The target is an immunoglobulin V-set domain-containing protein from Percomorphaceae.

Target sequence: MKTPGVFFSCAILRLFYLAGSLQLTCDKAGITAHIGGEFVLACNYDTNRFRFSKKYWCRGDSSRTCEILADSERIHKTGRSIIVDAGRRGLYVKVTNLQFDDTGAYWVGIDKVYADIMTSVSVVITEGKTTFFLMISLERVHQLVCYHIIPNIYVLH

Starting binder sequence: EPDYLAMNRQQRREFVRGRQRAFMRRVQRRLSKVMGPEEVHEIMMEIGDVFDDQLARFMEEMEALQ

Co-folded model of the target and the binder:
Amino acid sequence: MKTPGVFFSCAILRLFYLAGSLQLTCDKAGITAHIGGEFVLACNYDTNRFRFSKKYWCRGDSSRTCEILADSERIHKTGRSIIVDAGRRGLYVKVTNLQFDDTGAYWVGIDKVYADIMTSVSVVITEGKTTFFLMISLERVHQLVCYHIIPNIYVLH
Amino acid sequence: EPDYLAMNRQQRREFVRGRQRAFMRRVQRRLSKVMGPEEVHEIMMEIGDVFDDQLARFMEEMEALQ
């Protein structure tokens, strides 16, 4: 026959599990950044339970099939993504030298024996103001050279 | 038993996690014969949380011995 203490423990565990959706939170769910730039995502997690668990940053529309780009246990020397587990000070993802094809769905995850804790992050990479300004400026210079300033190119030889 | 003190942090976690996952697969298989998938999932979540806590305590104890 089960004791009241055992039944009370099950009820407490259920309440703790309902609050478990807050076990991993990040400062942003969506990131917009410029091509060639970088971003940092800052997250917090339950360090009492998961201090030694592997953390990872992966890309894909589905959390079940996403591609791991970085994890907290590997030293990344050639990749553009890094994830650093600083425990109580936070969990940080940094991605550098951003490309347009980096736009997509991503996840921050914590390894569990059953059903990992994961939170989604949407990333959009855009053209910067400097890049846009340079493209406009080059078009205007080309137009001036071709139509207004140097109408007969062989004169320049 | 392996010499856990000779392992690095990653090796210790991977070894313990491997044994935990093997146990979880056996439990899941047996429960699935007598329960529906939603009830199996709830029980697997509860056992999994116990194992995640167990791993955290083991890793803390190993760090204290270093």

All structures and binding effects described here are computed predictions, not measurements.

## Step 1: Asp49Tyr

Q: What does Asp49Tyr, in the binder's second helix, do to the starting design?

A: Predicted binding is about the same, so the start remains the running best. Asp49 forms salt bridges with target Arg49 and Lys112, whereas tyrosine lies against target Phe16, Gln23 and Arg49. Binder Asp52 also loses its hydrogen bond to the backbone of target Val113. The new packing may offset the lost polar contacts.

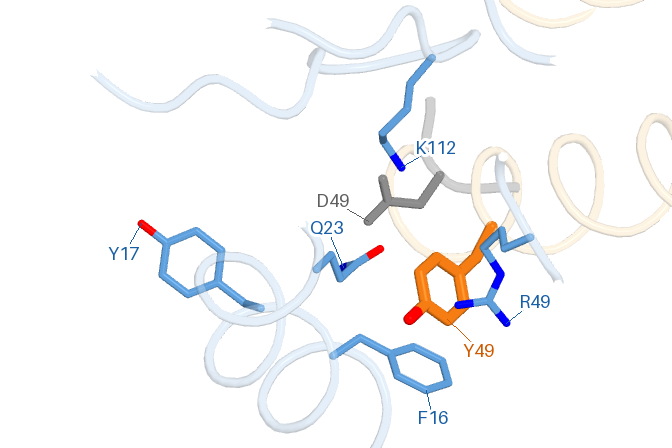
Asp49Tyr, with the old side chain gray, the new one orange, and target Phe16, Tyr17, Gln23, Arg49 and Lys112 blue. Here and below, any dashes link polar atoms that lie close in one sampled model; the text counts only contacts that most of the models share.

## Step 2: Arg9Gln

Q: How does Arg9Gln, in the first helix, fare?

A: The variant is predicted to bind more tightly and becomes the running best. Arginine rests on target Phe52, which glutamine only grazes. Binder Glu63 gains a salt bridge with target Arg51, while binder Asp52 leaves target Phe50. Removing a positive charge may suit this arginine-bearing loop.

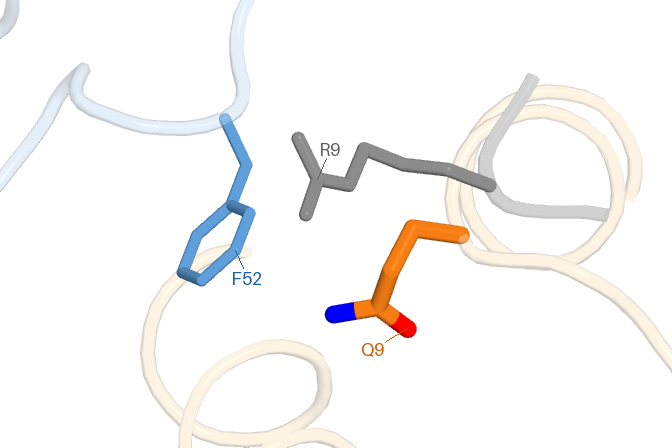
Arg9Gln beside target Phe52.

## Step 3: Asp52Phe

Q: What follows from Asp52Phe in the second helix?

A: This design is predicted to bind far more weakly and is set aside. Asp52 pairs with the charge of target Lys112 and hydrogen-bonds to the Val113 backbone. A phenyl ring can do neither, which may explain the loss, though the variant cannot be placed reliably on the target.

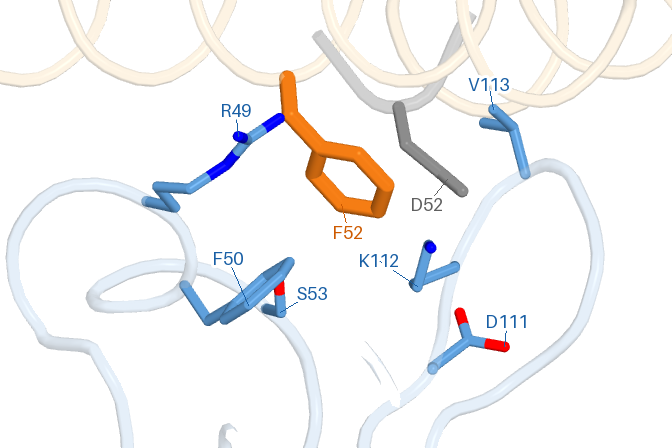
Asp52Phe among target Arg49, Phe50, Lys112 and Val113.

## Step 4: Asp49Ile + Met59Gln

Q: What happens when the second helix takes Asp49Ile + Met59Gln?

A: Much weaker binding is predicted, and neither mutation is kept. In the running best, Asp49 bridges to target Arg49 and Lys112, and Met59 leans on target Phe52. Both charge pairing and nonpolar packing could suffer, but there is no dependable model of the complex, and the effects cannot be separated.

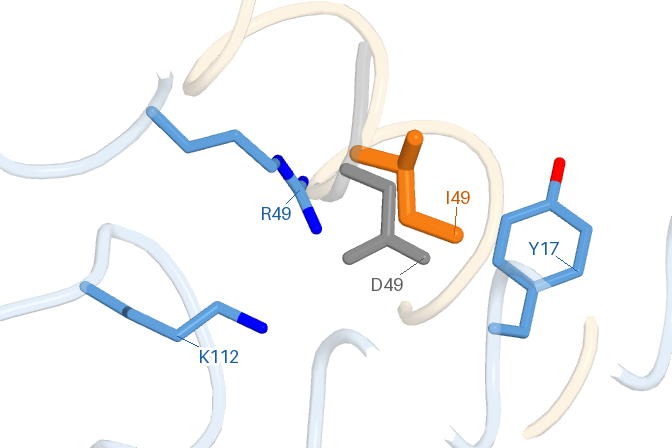
Asp49Ile, overlaid on the earlier design's pose, with target Tyr17, Arg49 and Lys112.

## Step 5: Gln9Arg + Asp52Ala

Q: How does Gln9Arg + Asp52Ala, one mutation in each helix, compare?

A: It is predicted to bind more weakly, so the running best stands. Arg9 returns to target Phe52. Ala52 touches target Arg49 and Phe50 but lacks aspartate's bonds to Lys112 and Val113, and binder Arg21 loses its hydrogen bond to the Lys112 backbone. Since the pair also undoes step 2, alanine cannot take all the blame.

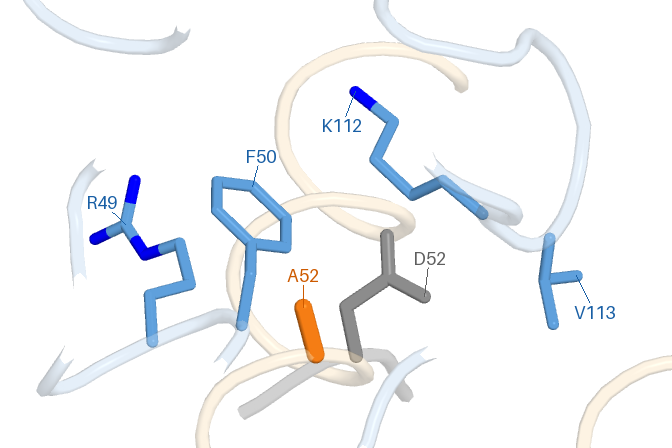
Asp52Ala with target Arg49, Phe50, Lys112 and Val113.

## Step 6: Asp53Glu

Q: What is the effect of Asp53Glu, which lengthens an acid in the second helix?

A: The binder is predicted to bind more weakly, and Asp53 stays. Its salt bridge with target Arg49 gives way to simple packing, and the binder shifts. Target Lys112 loses its salt bridge with binder Asp52 and its backbone hydrogen bond with binder Arg21. With the charge unchanged, reach seems to matter.

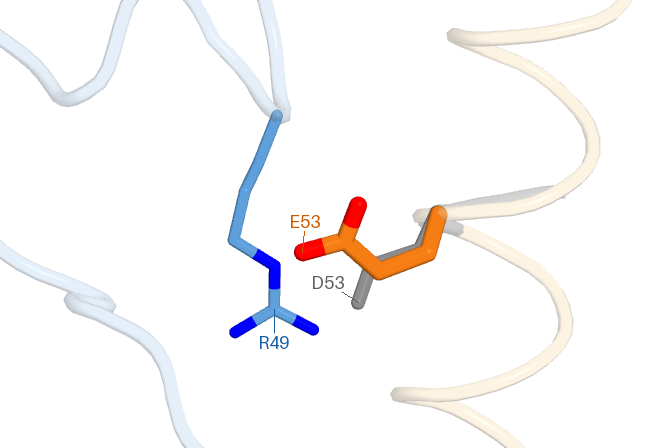
Asp53Glu and target Arg49, with the old binder overlaid on the new pose.

## Step 7: Met44His + Asp52Ile

Q: Where does Met44His + Asp52Ile, both in the second helix, lead?

A: Predicted binding is far weaker, and the pair is dropped. The mutations remove a methionine lying against target Tyr114 and the aspartate that engages target Lys112 and Val113. No trustworthy arrangement emerges for the variant. The result echoes Asp52Phe, although His44 may contribute.

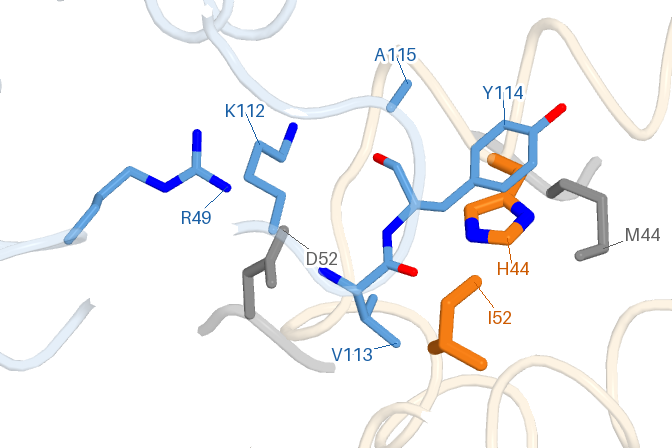
Met44His + Asp52Ile, overlaid on the earlier design's pose, with target Arg49, Lys112, Val113 and Tyr114.

## Step 8: Arg17Gln

Q: What does Arg17Gln do in the first helix?

A: This variant is predicted to bind far more tightly, and Gln17 joins Gln9 in the running best. Arg17 forms a salt bridge with target Asp111 and touches Lys112 and Val113; glutamine keeps only the Val113 contact. Binder Gln9, Arg13 and Gln20 now settle against target Phe52, Ser53 and Val113 respectively, while binder Asp49 loses its bridge to Lys112. Perhaps a bulky positive group beside Lys112 costs more than its salt bridge returns.

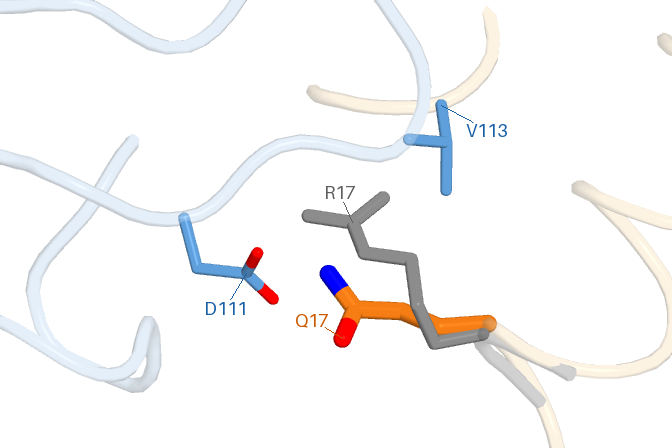
Arg17Gln with target Asp111 and Val113, the old binder overlaid on the new pose.

## Step 9: Gln20Asn + Glu60Asp

Q: What comes of Gln20Asn + Glu60Asp, which shortens a side chain in each helix?

A: The design is predicted to bind more weakly and is not carried forward. Asn20 scarcely reaches target Val113, where Gln20 rests. Position 60 trades packing against target Phe52 for a salt bridge with Arg51, and binder Gln9 also slips off Phe52. Lost packing may outweigh the added charge pairing, but neither mutation is tested alone.

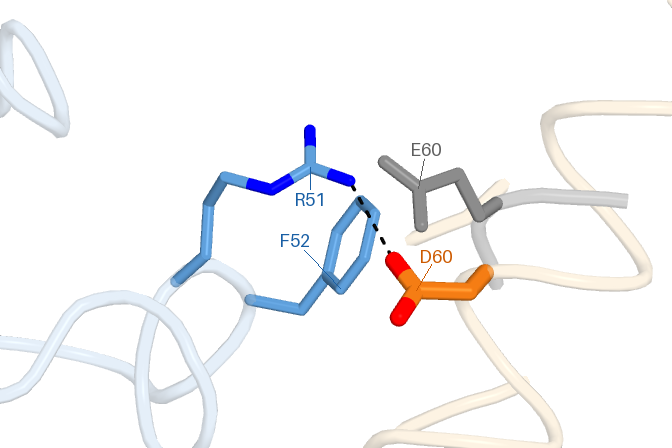
Glu60Asp with target Arg51 and Phe52.

## Step 10: Glu14Phe

Q: How does the design respond to Glu14Phe in the first helix?

A: Weaker binding is predicted, so Glu14 remains. Glutamate sits near the like charge of target Glu73, while phenylalanine makes no lasting target contact. The apparent repulsion disappears and binder Gln10 gains a hydrogen bond to Glu73, so the contacts do not explain this result.

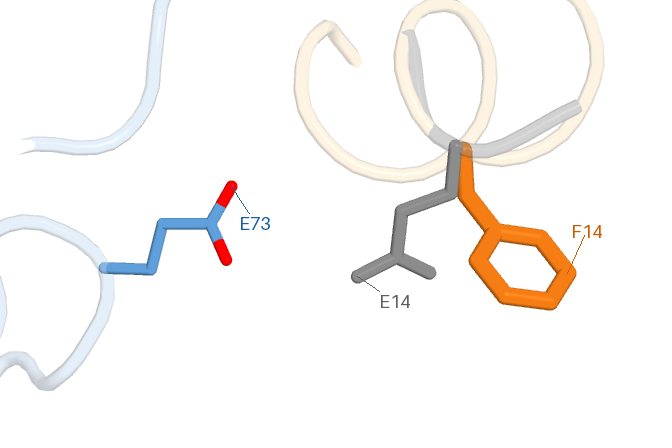
Glu14Phe with target Glu73.

## Step 11: Glu46Val + Asp52Glu

Q: What about Glu46Val + Asp52Glu in the second helix?

A: Predicted binding is essentially unchanged, and the running best stays. Glu46 has no steady partner, and valine only brushes target Phe16. Asp52 here touches target Phe50 and bridges to Lys112; Glu52 instead lies along Lys112 and hydrogen-bonds to the Val113 backbone. Another acid appears tolerable at 52, at least alongside Val46.

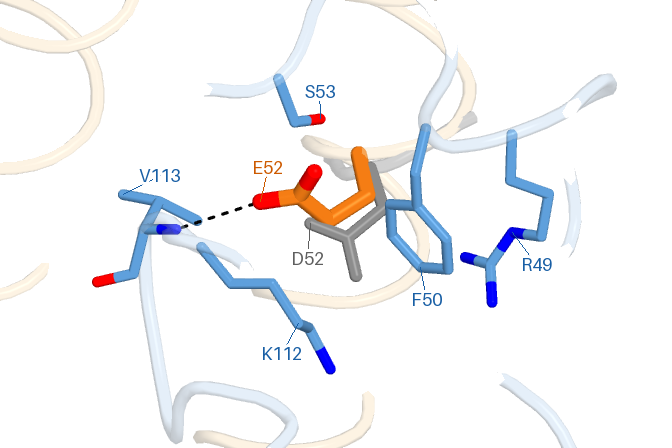
Asp52Glu among target Arg49, Phe50, Lys112 and Val113.

## Step 12: Arg21Lys + Ala56His

Q: How does Arg21Lys + Ala56His, spanning both helices, turn out?

A: It is predicted to bind more tightly, and both mutations enter the running best. Lys21 preserves arginine's salt bridge with target Asp111 and its contact with Val113. Where Ala56 only touches target Arg49, histidine hydrogen-bonds to the backbone of target Asn48 and Arg49 and nestles against both and Phe52. Binder Asp49 regains its bridge to Lys112, and binder Asp52 its bond to the Val113 backbone. Histidine's polar ring is a plausible contributor, but its effect is not isolated.

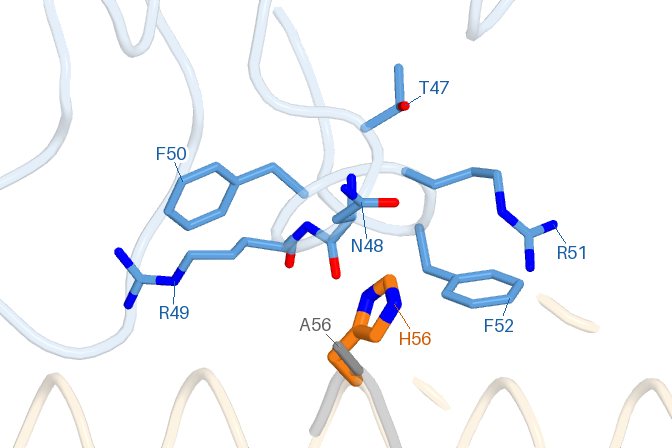
Ala56His beside the target stretch from Thr47 to Phe52.

## Step 13: His41Asp

Q: What changes with His41Asp in the second helix?

A: The variant is predicted to bind about as tightly, and His41 is retained. Both side chains hydrogen-bond to target Tyr114 and sit against it, suggesting that either polar group can serve this tyrosine.

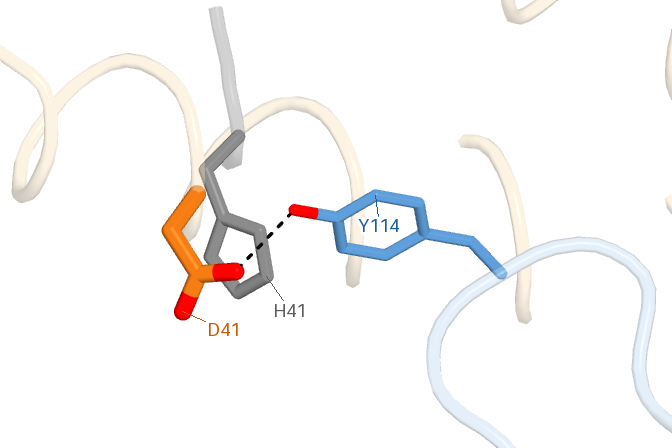
His41Asp with target Tyr114.

## Step 14: Gln10Asn + Met59Phe

Q: What results from Gln10Asn + Met59Phe, in the first and second helices respectively?

A: The binder is predicted to bind more weakly, and both are discarded. Position 10 still touches target Glu73, position 59 still meets target Phe52, and binder Glu14 gains a salt bridge with target Lys54. These contacts account for neither the decline nor each mutation's share in it.

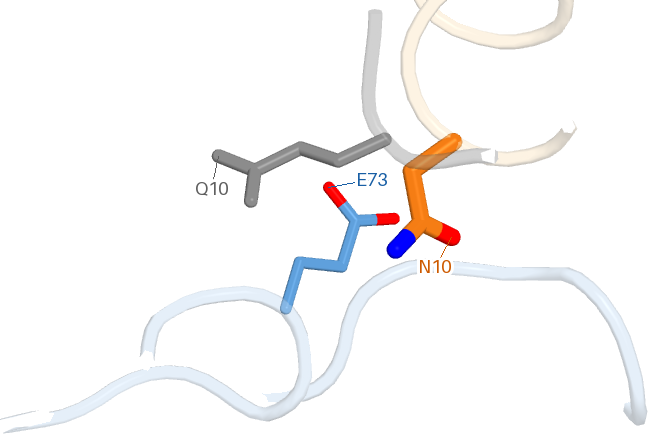
Gln10Asn with target Glu73.

## Step 15: Gln20Arg

Q: How does Gln20Arg fare in the first helix?

A: It is predicted to bind far more weakly, so Gln20 stays. Glutamine lies against target Val113, while the arginine variant's placement is too uncertain to assign contacts. A longer, positive side chain may fit poorly beside that nonpolar valine and neighbouring Lys112.

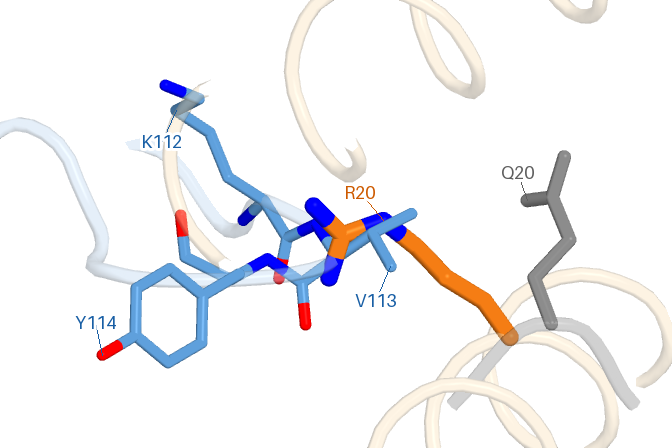
Gln20Arg, overlaid on the earlier design's pose, with target Lys112, Val113 and Tyr114.

## Step 16: Gln10Arg

Q: What does Gln10Arg do in the same helix?

A: Predicted binding hardly moves, and the running best keeps Gln10. Either residue touches target Glu73. Arginine forms no salt bridge despite the opposite charge, which may be why it adds nothing.

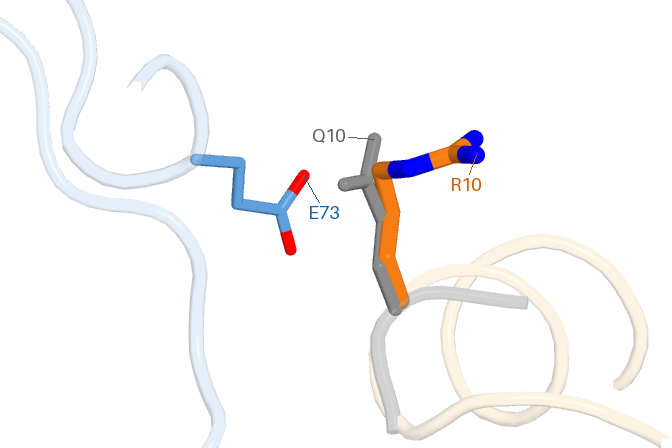
Gln10Arg with target Glu73.

## Step 17: Arg13Glu + Gln20Leu

Q: What happens with Arg13Glu + Gln20Leu, both in the first helix?

A: The variant is predicted to bind much more weakly and is set aside. Arg13 touches target Ser53 and forms a salt bridge with Glu73, whereas Glu13 confronts that acid with another negative charge. Leu20 maintains contact with target Val113, but binder Asp52 loses its bridge to Lys112. Charge reversal is a likely cause, though leucine's part is unresolved.

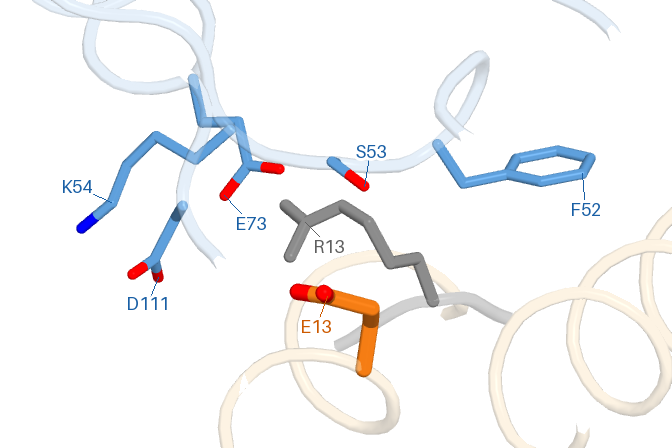
Arg13Glu with target Phe52, Ser53, Lys54, Glu73 and Asp111.

## The overall best design

The best design carries Arg9Gln + Arg17Gln + Arg21Lys + Ala56His. It is predicted to bind far more tightly than the start, with a confidently modelled interface.

Final binder sequence: EPDYLAMNQQQRREFVQGRQKAFMRRVQRRLSKVMGPEEVHEIMMEIGDVFDDQLHRFMEEMEALQ

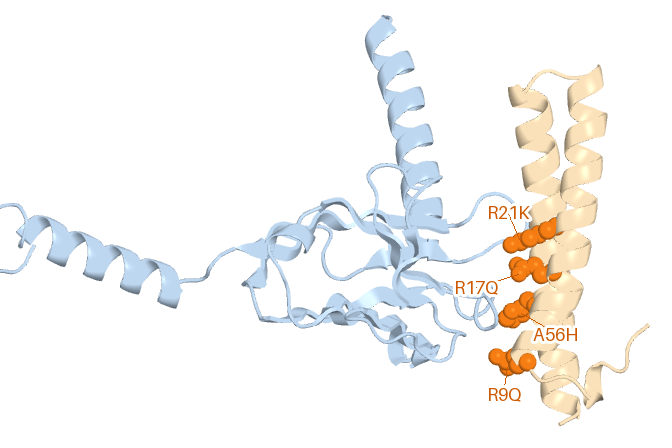
The whole final complex, with the target pale blue, the binder pale orange and side chains that differ from the start as orange spheres.

## What the target wants from a binder

The predictions favor a binder that engages two target loops, Thr47 to Lys54 and Asp111 to Ala115. On the binder's second helix, acids meet their positive charges: Asp49 and Asp52 pair with target Lys112, the short Asp53 with Arg49, and Glu63 with Arg51. Binder His56, favored together with Lys21, bonds to loop backbone. Binder Met59 and Glu60 cover target Phe52, while Met44, Met45 and a hydrogen-bonding residue at 41 surround target Tyr114.

On the first helix, the predictions favor selective positive charge: Arg13 facing target Glu73 and Lys21 facing target Asp111, but neutral glutamine at 9, 17 and 20. They argue against arginine at those three positions, phenylalanine at 14 or 52, and glutamate at 53. Less directly, because the evidence comes from paired mutations, they also disfavor other nonpolar residues at 52, an acid at 13, and shortening 20 and 60 together.